# Nanobody design against a bacterial nucleotidyltransferase domain-containing protein

The target was a bacterial nucleotidyltransferase domain-containing protein: MRPYIEAYRRRIRGARVSRRQRAELARELALGCAQKLADEFGATRVYLCGSLAEGRFRLTSDIDLAVEGLAPEKFFKASAAIARFARDFDVDLIPFETYKYQAEILEKGQILYECNREQSVAPAQCCPKKRAGEVE

The starting nanobody, numbered sequentially, was: QVQLQESGGGLVQAGGSLRLSCAASGTDFSARPMGWYRQAPGKQREWVAGILPNGYADYADFVKGRFTISRDNAKNTVFLQMNSLKPEDTAVYYCNRANGRYPGRYTPWGKGTQVTVSS

Folding the sequences together gives this model.
């Protein structure tokens, strides 16, 4: 069950929060961040990475995202917007195209959004089909 | 552990220039957006400039045209060239990673470097 983010925030705000509950909120917010990056800033792919993607999330962990297709001039504005959206956490956004550890993201990360899908997807993953010959 | 060492501050007359440096250690920041921040007495710390790993830079409106952020990824170092300095630029300057325009609530800060611009 995926409750509304605001209702979920209210339910857990005044209580002791487990690592699992915080990770669940983080995943829901990460999906919202990905959608916001796509809809408002034109991102074409968003990855979840770091401890949340790897199942080792802690109470003080960041939400770590990598973004593809985000114009460099929009980066800091986009990063600020998702930080406000997911203010329960610190959100770390990195540009995927120039990230030297791309292979780690592809191995251990999760795709949250990919632009070649025509409709909204479930929060866990898009069904990505990367085009052959992506050398551009 | 992450350590940030800011340097290059000092006393300068209005209209002068300074070049700040930030040496980072304890982690590789070359793949991360980085930023400069400043804090004047009695004010909150504010974002000054940010730079992407590929060198694309963005600036707060109050410093556009006067400051230039740059980075040397091989040396894990970030710079701020400050020209046409004004008395209102007087502050302690800090570097850090840029989570949006903020480094994050659990991210440690360096000691900073004092910039004082006399009229």
């Amino acid at each position: 069950m995926r409750p509304y983010i605001e209702a979920y925030r209210r339910r857990i705000r005044g209580a002791r929060v487990s690592r699992r509950q915080r990770a669940e909120l983080a995943r829901e917010l990460a999906l919202g961040c990905a959608q916001k990056l796509a809809d408002e800033f034109g991102a074409t792919r968003v990855y979840l990475c770091g401890s949340l993607a790897e199942g080792r999330f802690r109470l003080t962990s960041d939400i770590d995202l990598a973004v593809e297709g985000l114009a460099p001039e929009k980066f800091f504005k986009a990063s600020a917007a998702i930080a406000r959206f997911a203010r329960d956490f610190d959100v770390d956004l990195i540009p995927f195209e120039t990230y030297k550890y791309q292979a780690e993201i592809l191995e251990k990360g999760q795709i949250l959004y990919e632009c070649n899908r025509e409709q909204s997807v479930a929060p866990a993953q898009c069904c990505p089909k990367k085009r052959a010959g992506e050398v551009e | 552990q992450v350590q940030l060492q800011e340097s290059g501050g000092g006393l300068v007359q209005a209209g002068g220039s300074l070049r700040l440096s930030c040496a980072a250690s304890g982690t590789d920041f070359s793949a991360r957006p980085m930023g400069w921040y400043r804090q004047a007495p009695g004010k909150q710390r504010e974002w000054v400039a940010g730079i992407l790993p590929n060198g694309y830079a963005d600036y707060a409106d109050f410093v556009k045209g006067r400051f230039t952020i740059s980075r040397d990824n091989a040396k894990n170092t970030v710079f701020l060239q400050m020209n046409s300095l004004k008395p209102e630029d007087t502050a302690v300057y800090y570097c850090n990673r840029a989570n949006g325009r903020y480094p994050g609530r659990y991210t440690p800060w360096g000691k900073g470097t004092q910039v004082t611009v006399s009229s």

All structures and binding effects described here came from computation rather than measurement.

## 1. R32Y and D58E

Binder R32, in CDR1, formed a salt bridge with target D92, while binder D58, in CDR2, lay against target F76. For predicted binding, making R32Y and D58E together was very harmful.

Y32 still touched target D92, and E58 still met target F76, but binder G100 lost its backbone hydrogen bond to target S79. Tyrosine cannot form a salt bridge, which plausibly contributed, although neither change was tested alone. Both were dropped.

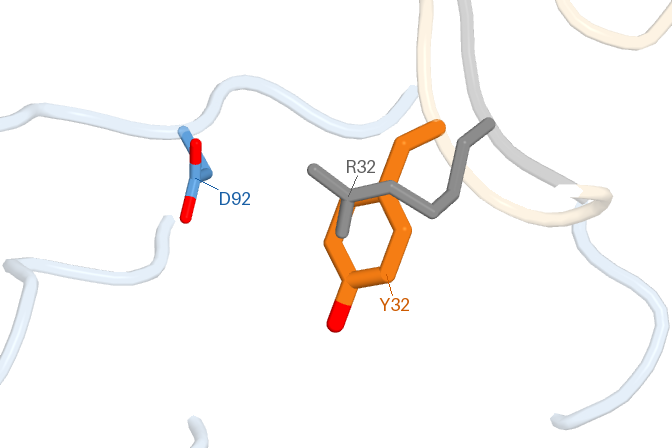
R32Y beside target D92, with the old side chain gray, the new one orange and the target residue blue. Dashes in these pictures mark polar contacts in a single prediction; the text goes by what most predictions agree on, which may be fewer bonds.

## 2. R101Y

Binder R101, in CDR3, only grazed target F76. Judged against the running best, still the starting nanobody, R101Y conferred improved predicted binding.

The tyrosine settled against F76 and A80 on a target helix, and binder R105 gained a hydrogen bond to the backbone of target D88. An aromatic ring probably suited this nonpolar patch better than a charged group did. R101Y was carried forward.

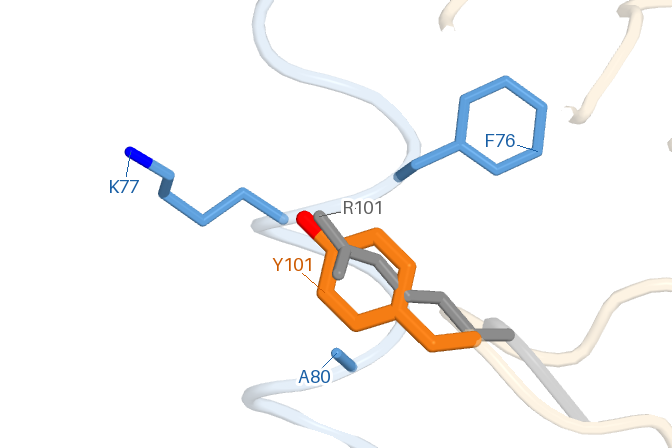
R101Y with target F76, K77 and A80.

## 3. G104A

Binder G104, in CDR3, made only marginal contact with target D90. The G104A form was predicted to perform worse than the running best.

Alanine likewise only brushed D90. Binder Y106 gained a backbone hydrogen bond to that target residue, while binder P33 lost contact with target F76. These mixed shifts did not explain the result; the loop may have needed backbone angles that glycine adopts most easily.

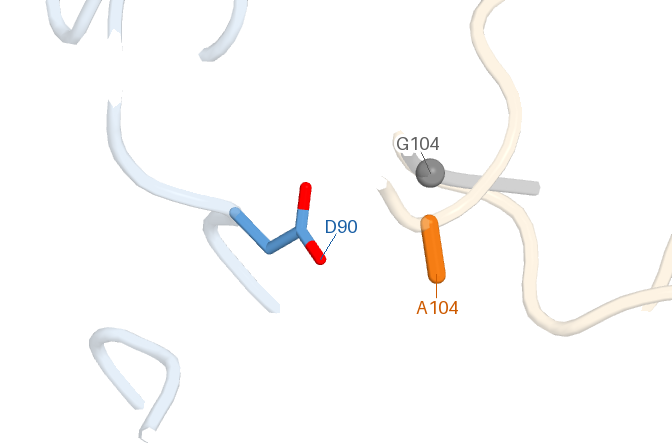
G104A near target D90.

## 4. G100T

The backbone of binder G100, in CDR3, was hydrogen-bonded to target S79. For modelled binding, G100T was harmful.

Threonine rested against target S79 and A83, but the hydrogen bond disappeared. Its branched side chain probably kept the binder backbone from approaching the helix in the same way, a cost that the added packing did not repay.

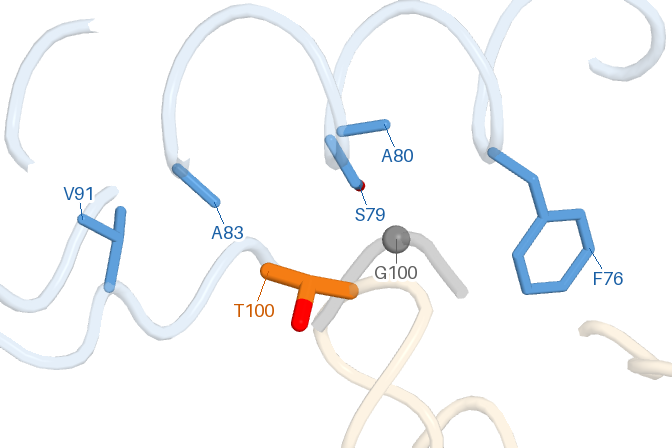
G100T among target F76, S79, A80, A83 and V91.

## 5. L52P

Binder L52, in CDR2, nestled against target P72, F75 and F76. Compared with the running best, L52P conferred greatly diminished predicted binding.

Proline reached only target F75, and new contacts elsewhere did not compensate. Its short ring probably left much of this hydrophobic patch uncovered, and its constrained backbone may also have distorted the loop.

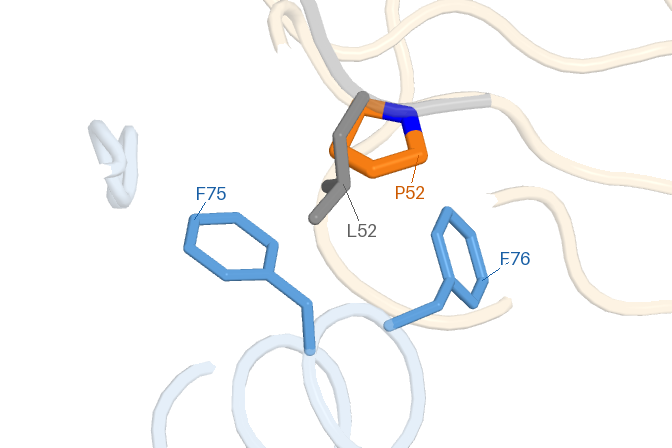
L52P with target F75 and F76, the old binder superimposed on the new pose.

## 6. L52V and N54S

This design paired L52V, at the leucine covering target P72, F75 and F76, with N54S, at a CDR2 residue that skimmed target T98. It was predicted to perform worse than the running best.

Valine kept target F75 and F76 but lost P72, and serine made no lasting contact. As with proline, shorter reach at position 52 was a likely cause, although N54S could have contributed.

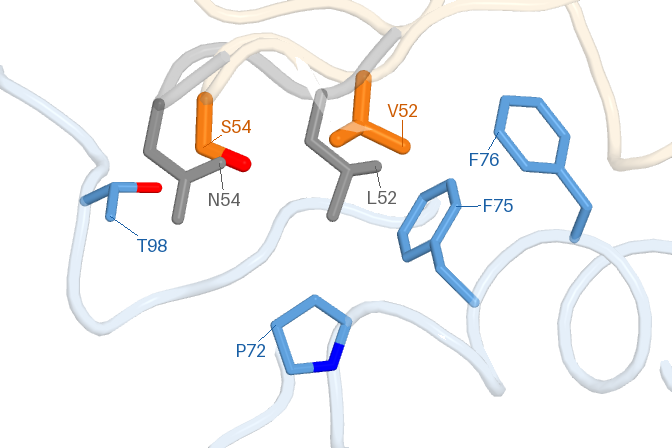
L52V and N54S with target P72, F75, F76 and T98.

## 7. D58F and Y101Q

Binder D58 touched target F76, and binder Y101 spanned target F76 and A80. For computed binding, combining D58F with Y101Q was very harmful.

F58 met target E73, F75 and F76, while Q101 kept only F76. The nanobody shifted on the target: binder D28 lost its salt bridge to target K100, and binder P33 left target F75 and F76. Either the added bulk at 58 or the missing ring at 101 could have unsettled the fit.

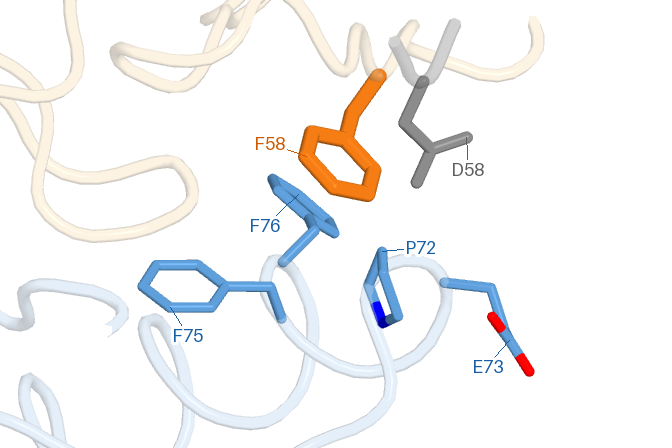
D58F with target P72, E73, F75 and F76.

## 8. G104E

Binder G104, at the fringe of target D90, was next changed to glutamate. Judged against the running best, G104E conferred diminished predicted binding.

The glutamate pressed against D90, bringing negative charges together. Binder R105 lost its packing against that aspartate and traded a hydrogen bond from the backbone of target D88 to that of F89. Repulsion probably contributed, but because neutral alanine also hurt, losing glycine itself may have mattered.

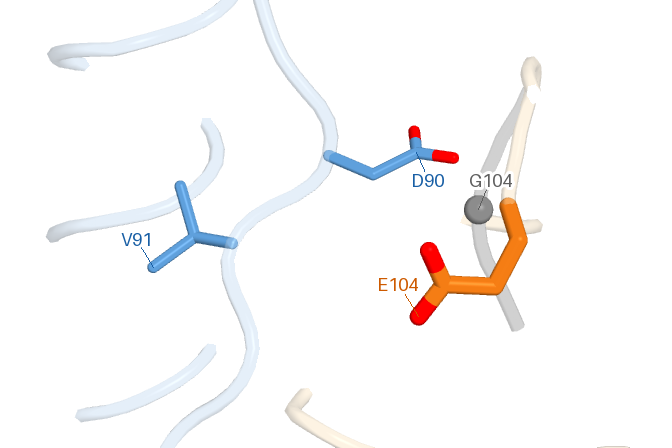
G104E beside target D90 and V91.

## 9. D58E and A98D

Binder D58 lay against target F76, which binder A98, in CDR3, scarcely reached. The form carrying D58E and A98D was predicted to perform better than the running best.

Both new side chains contacted F76, while binder P33 lost that contact and binder R105 lost its hydrogen bond to target D88. Closer packing from position 98 may have helped, but acids are not obvious partners for phenylalanine, and the contacts offered no clear explanation. The changes were carried forward together, with neither credited alone.

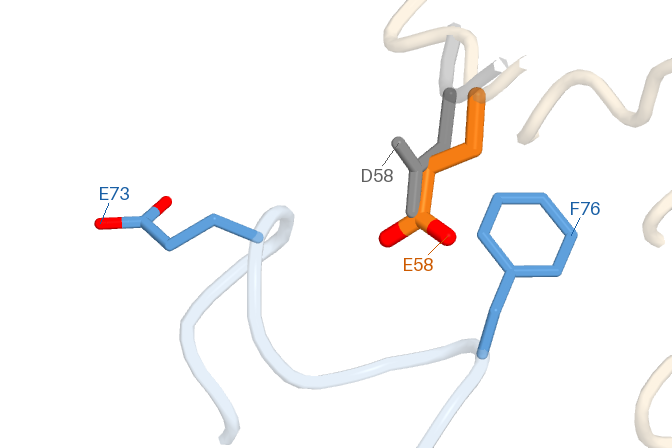
D58E with target E73 and F76.

## 10. G50R and D98E

Binder G50, in CDR2, lightly touched target F76, and the newly introduced D98 rested against the same ring. For predicted binding, G50R with D98E was very harmful.

Both larger residues contacted F76, but binder Y101 lost its hold there, and binder G100 lost its hydrogen bond to target S79. Salt bridges gained elsewhere did not make up the difference. Crowding around F76, from either change or both, was a plausible cause.

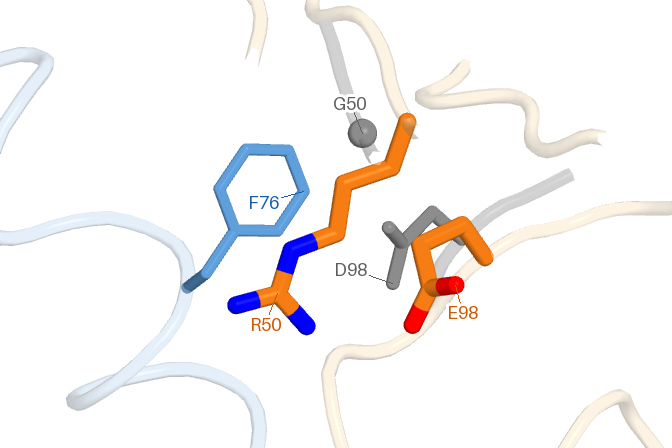
D98E and G50R around target F76.

## 11. Y56R

Binder Y56, in CDR2, lay across target P72 and E73. Relative to the running best, Y56R conferred diminished modelled binding.

Arginine touched the same residues but formed no salt bridge with E73. Elsewhere, packing was lost between binder R32 and target I94, and between binder R105 and target D90. A flat ring may have fitted this end of the helix better than a flexible chain, despite the opposite charge nearby.

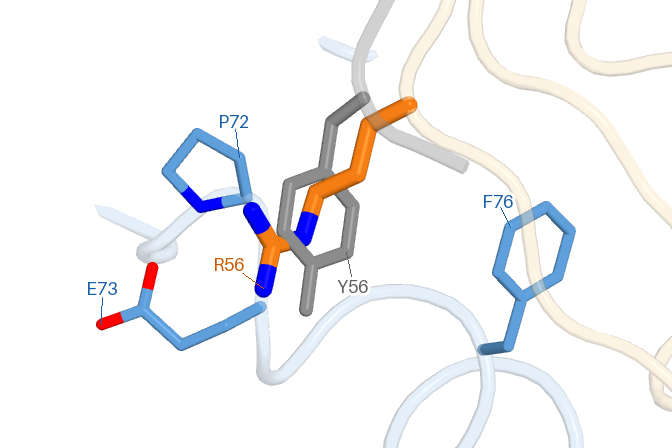
Y56R with target P72, E73 and F76.

## 12. A31I and T107G

Binder A31, in CDR1, touched target Y99, while binder T107, in CDR3, had no persistent target contact. The form with A31I and T107G was predicted to perform worse than the running best.

Isoleucine reached target Y99 and Y101, glycine grazed target D90, and binder R32 lost contact with target I94. The contacts did not clearly account for the decline. Glycine might have loosened CDR3, but the effects could not be separated.

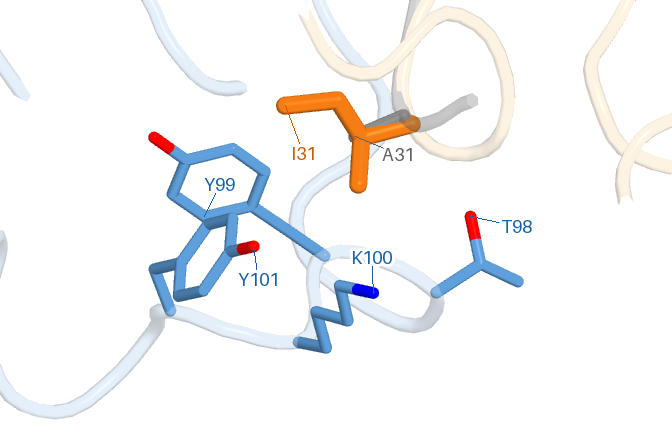
A31I with target T98, Y99, K100 and Y101.

## 13. Y56H

Binder Y56, still resting on target P72 and E73, was changed to histidine. For predicted binding, Y56H was essentially inconsequential.

Histidine retained those contacts. Since arginine had also retained them yet fared worse, ring shape probably mattered more than simply reaching the site. The running best kept its tyrosine.

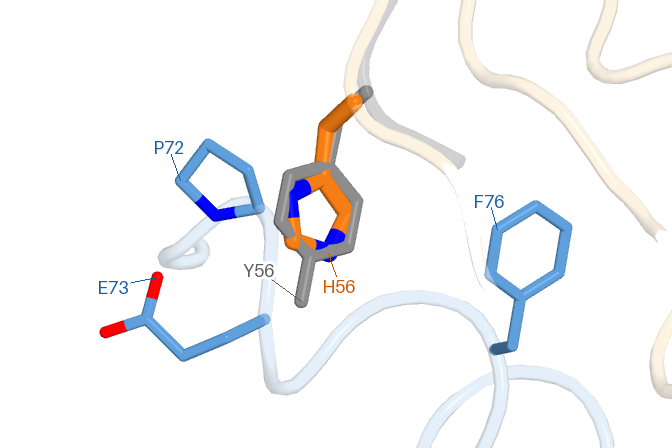
Y56H with target P72, E73 and F76.

## 14. R97Y

Binder R97, in CDR3, formed salt bridges with target D62 and D92. Judged against the running best, R97Y conferred greatly diminished predicted binding.

Tyrosine found no stable contact with the target, and packing gained elsewhere did not offset that. Because this change was made alone, it strongly suggested that the acidic patch favored a long, positively charged partner here.

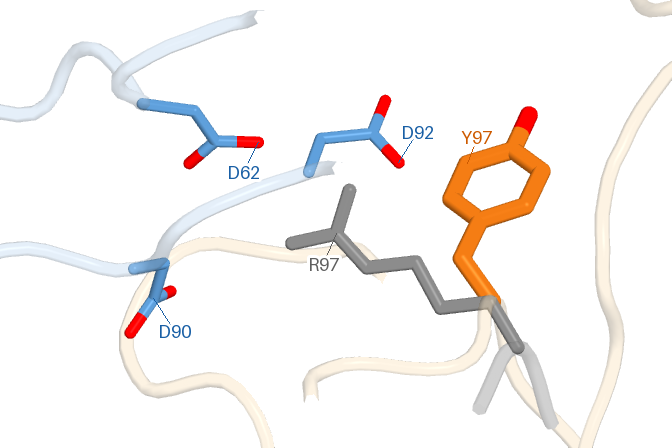
R97Y with target D62, D90 and D92.

## 15. R97Y and D98M

Binder R97 bridged target D62 and D92, while its neighbor D98 contacted target F76. The form combining R97Y with D98M was predicted to perform far worse than the running best.

Y97 again failed to engage the target. Methionine maintained contact with F76, and binder E58 gained a salt bridge to target K77. The loss of the arginine probably dominated, since R97Y alone had already been very costly.

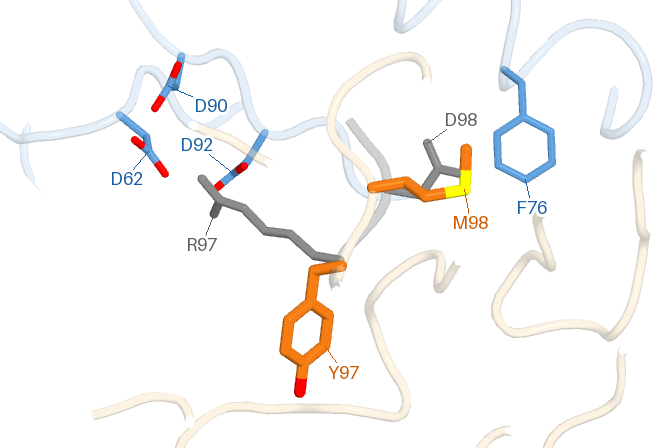
R97Y and D98M with target D62, F76, D90 and D92.

## The overall best design

The best design carried D58E, A98D and R101Y. Its interface was modelled with confidence, and it was predicted to bind far better than the starting nanobody.

Its sequence was: QVQLQESGGGLVQAGGSLRLSCAASGTDFSARPMGWYRQAPGKQREWVAGILPNGYAEYADFVKGRFTISRDNAKNTVFLQMNSLKPEDTAVYYCNRDNGYYPGRYTPWGKGTQVTVSS

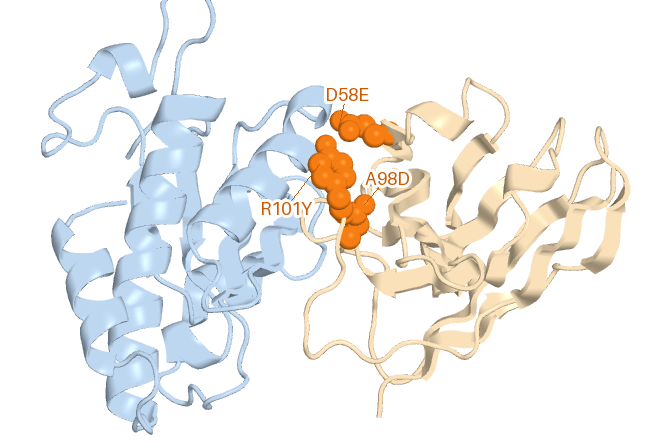
The whole final complex, with the target pale blue, the binder pale orange and side chains that differ from the start as orange spheres.

## What the predictions favored

At the target's acidic patch, the predictions favored binder arginines: R97 against D62 and D92, R32 against D92, and R105 against D90. The evidence was clearest for R97, since R32 was changed only in a pair and R105 was never varied. Binder D28, also unvaried, paired with target K100.

Along the target helix from P72 to A80, they favored leucine at binder position 52, tyrosine at 101 and a ring, either tyrosine or histidine, at 56. Binder E58 and D98 were favored as a pair beside target F76. Glycine was preferred at binder positions 100 and 104, probably for close approach and loop shape.

The predictions argued against removing the salt bridges, shortening binder L52, enlarging binder positions 50 and 98 together, or placing an acid next to target D90. Added contacts were a poor guide by themselves, because several designs gained packing while losing established interactions and predicted binding strength.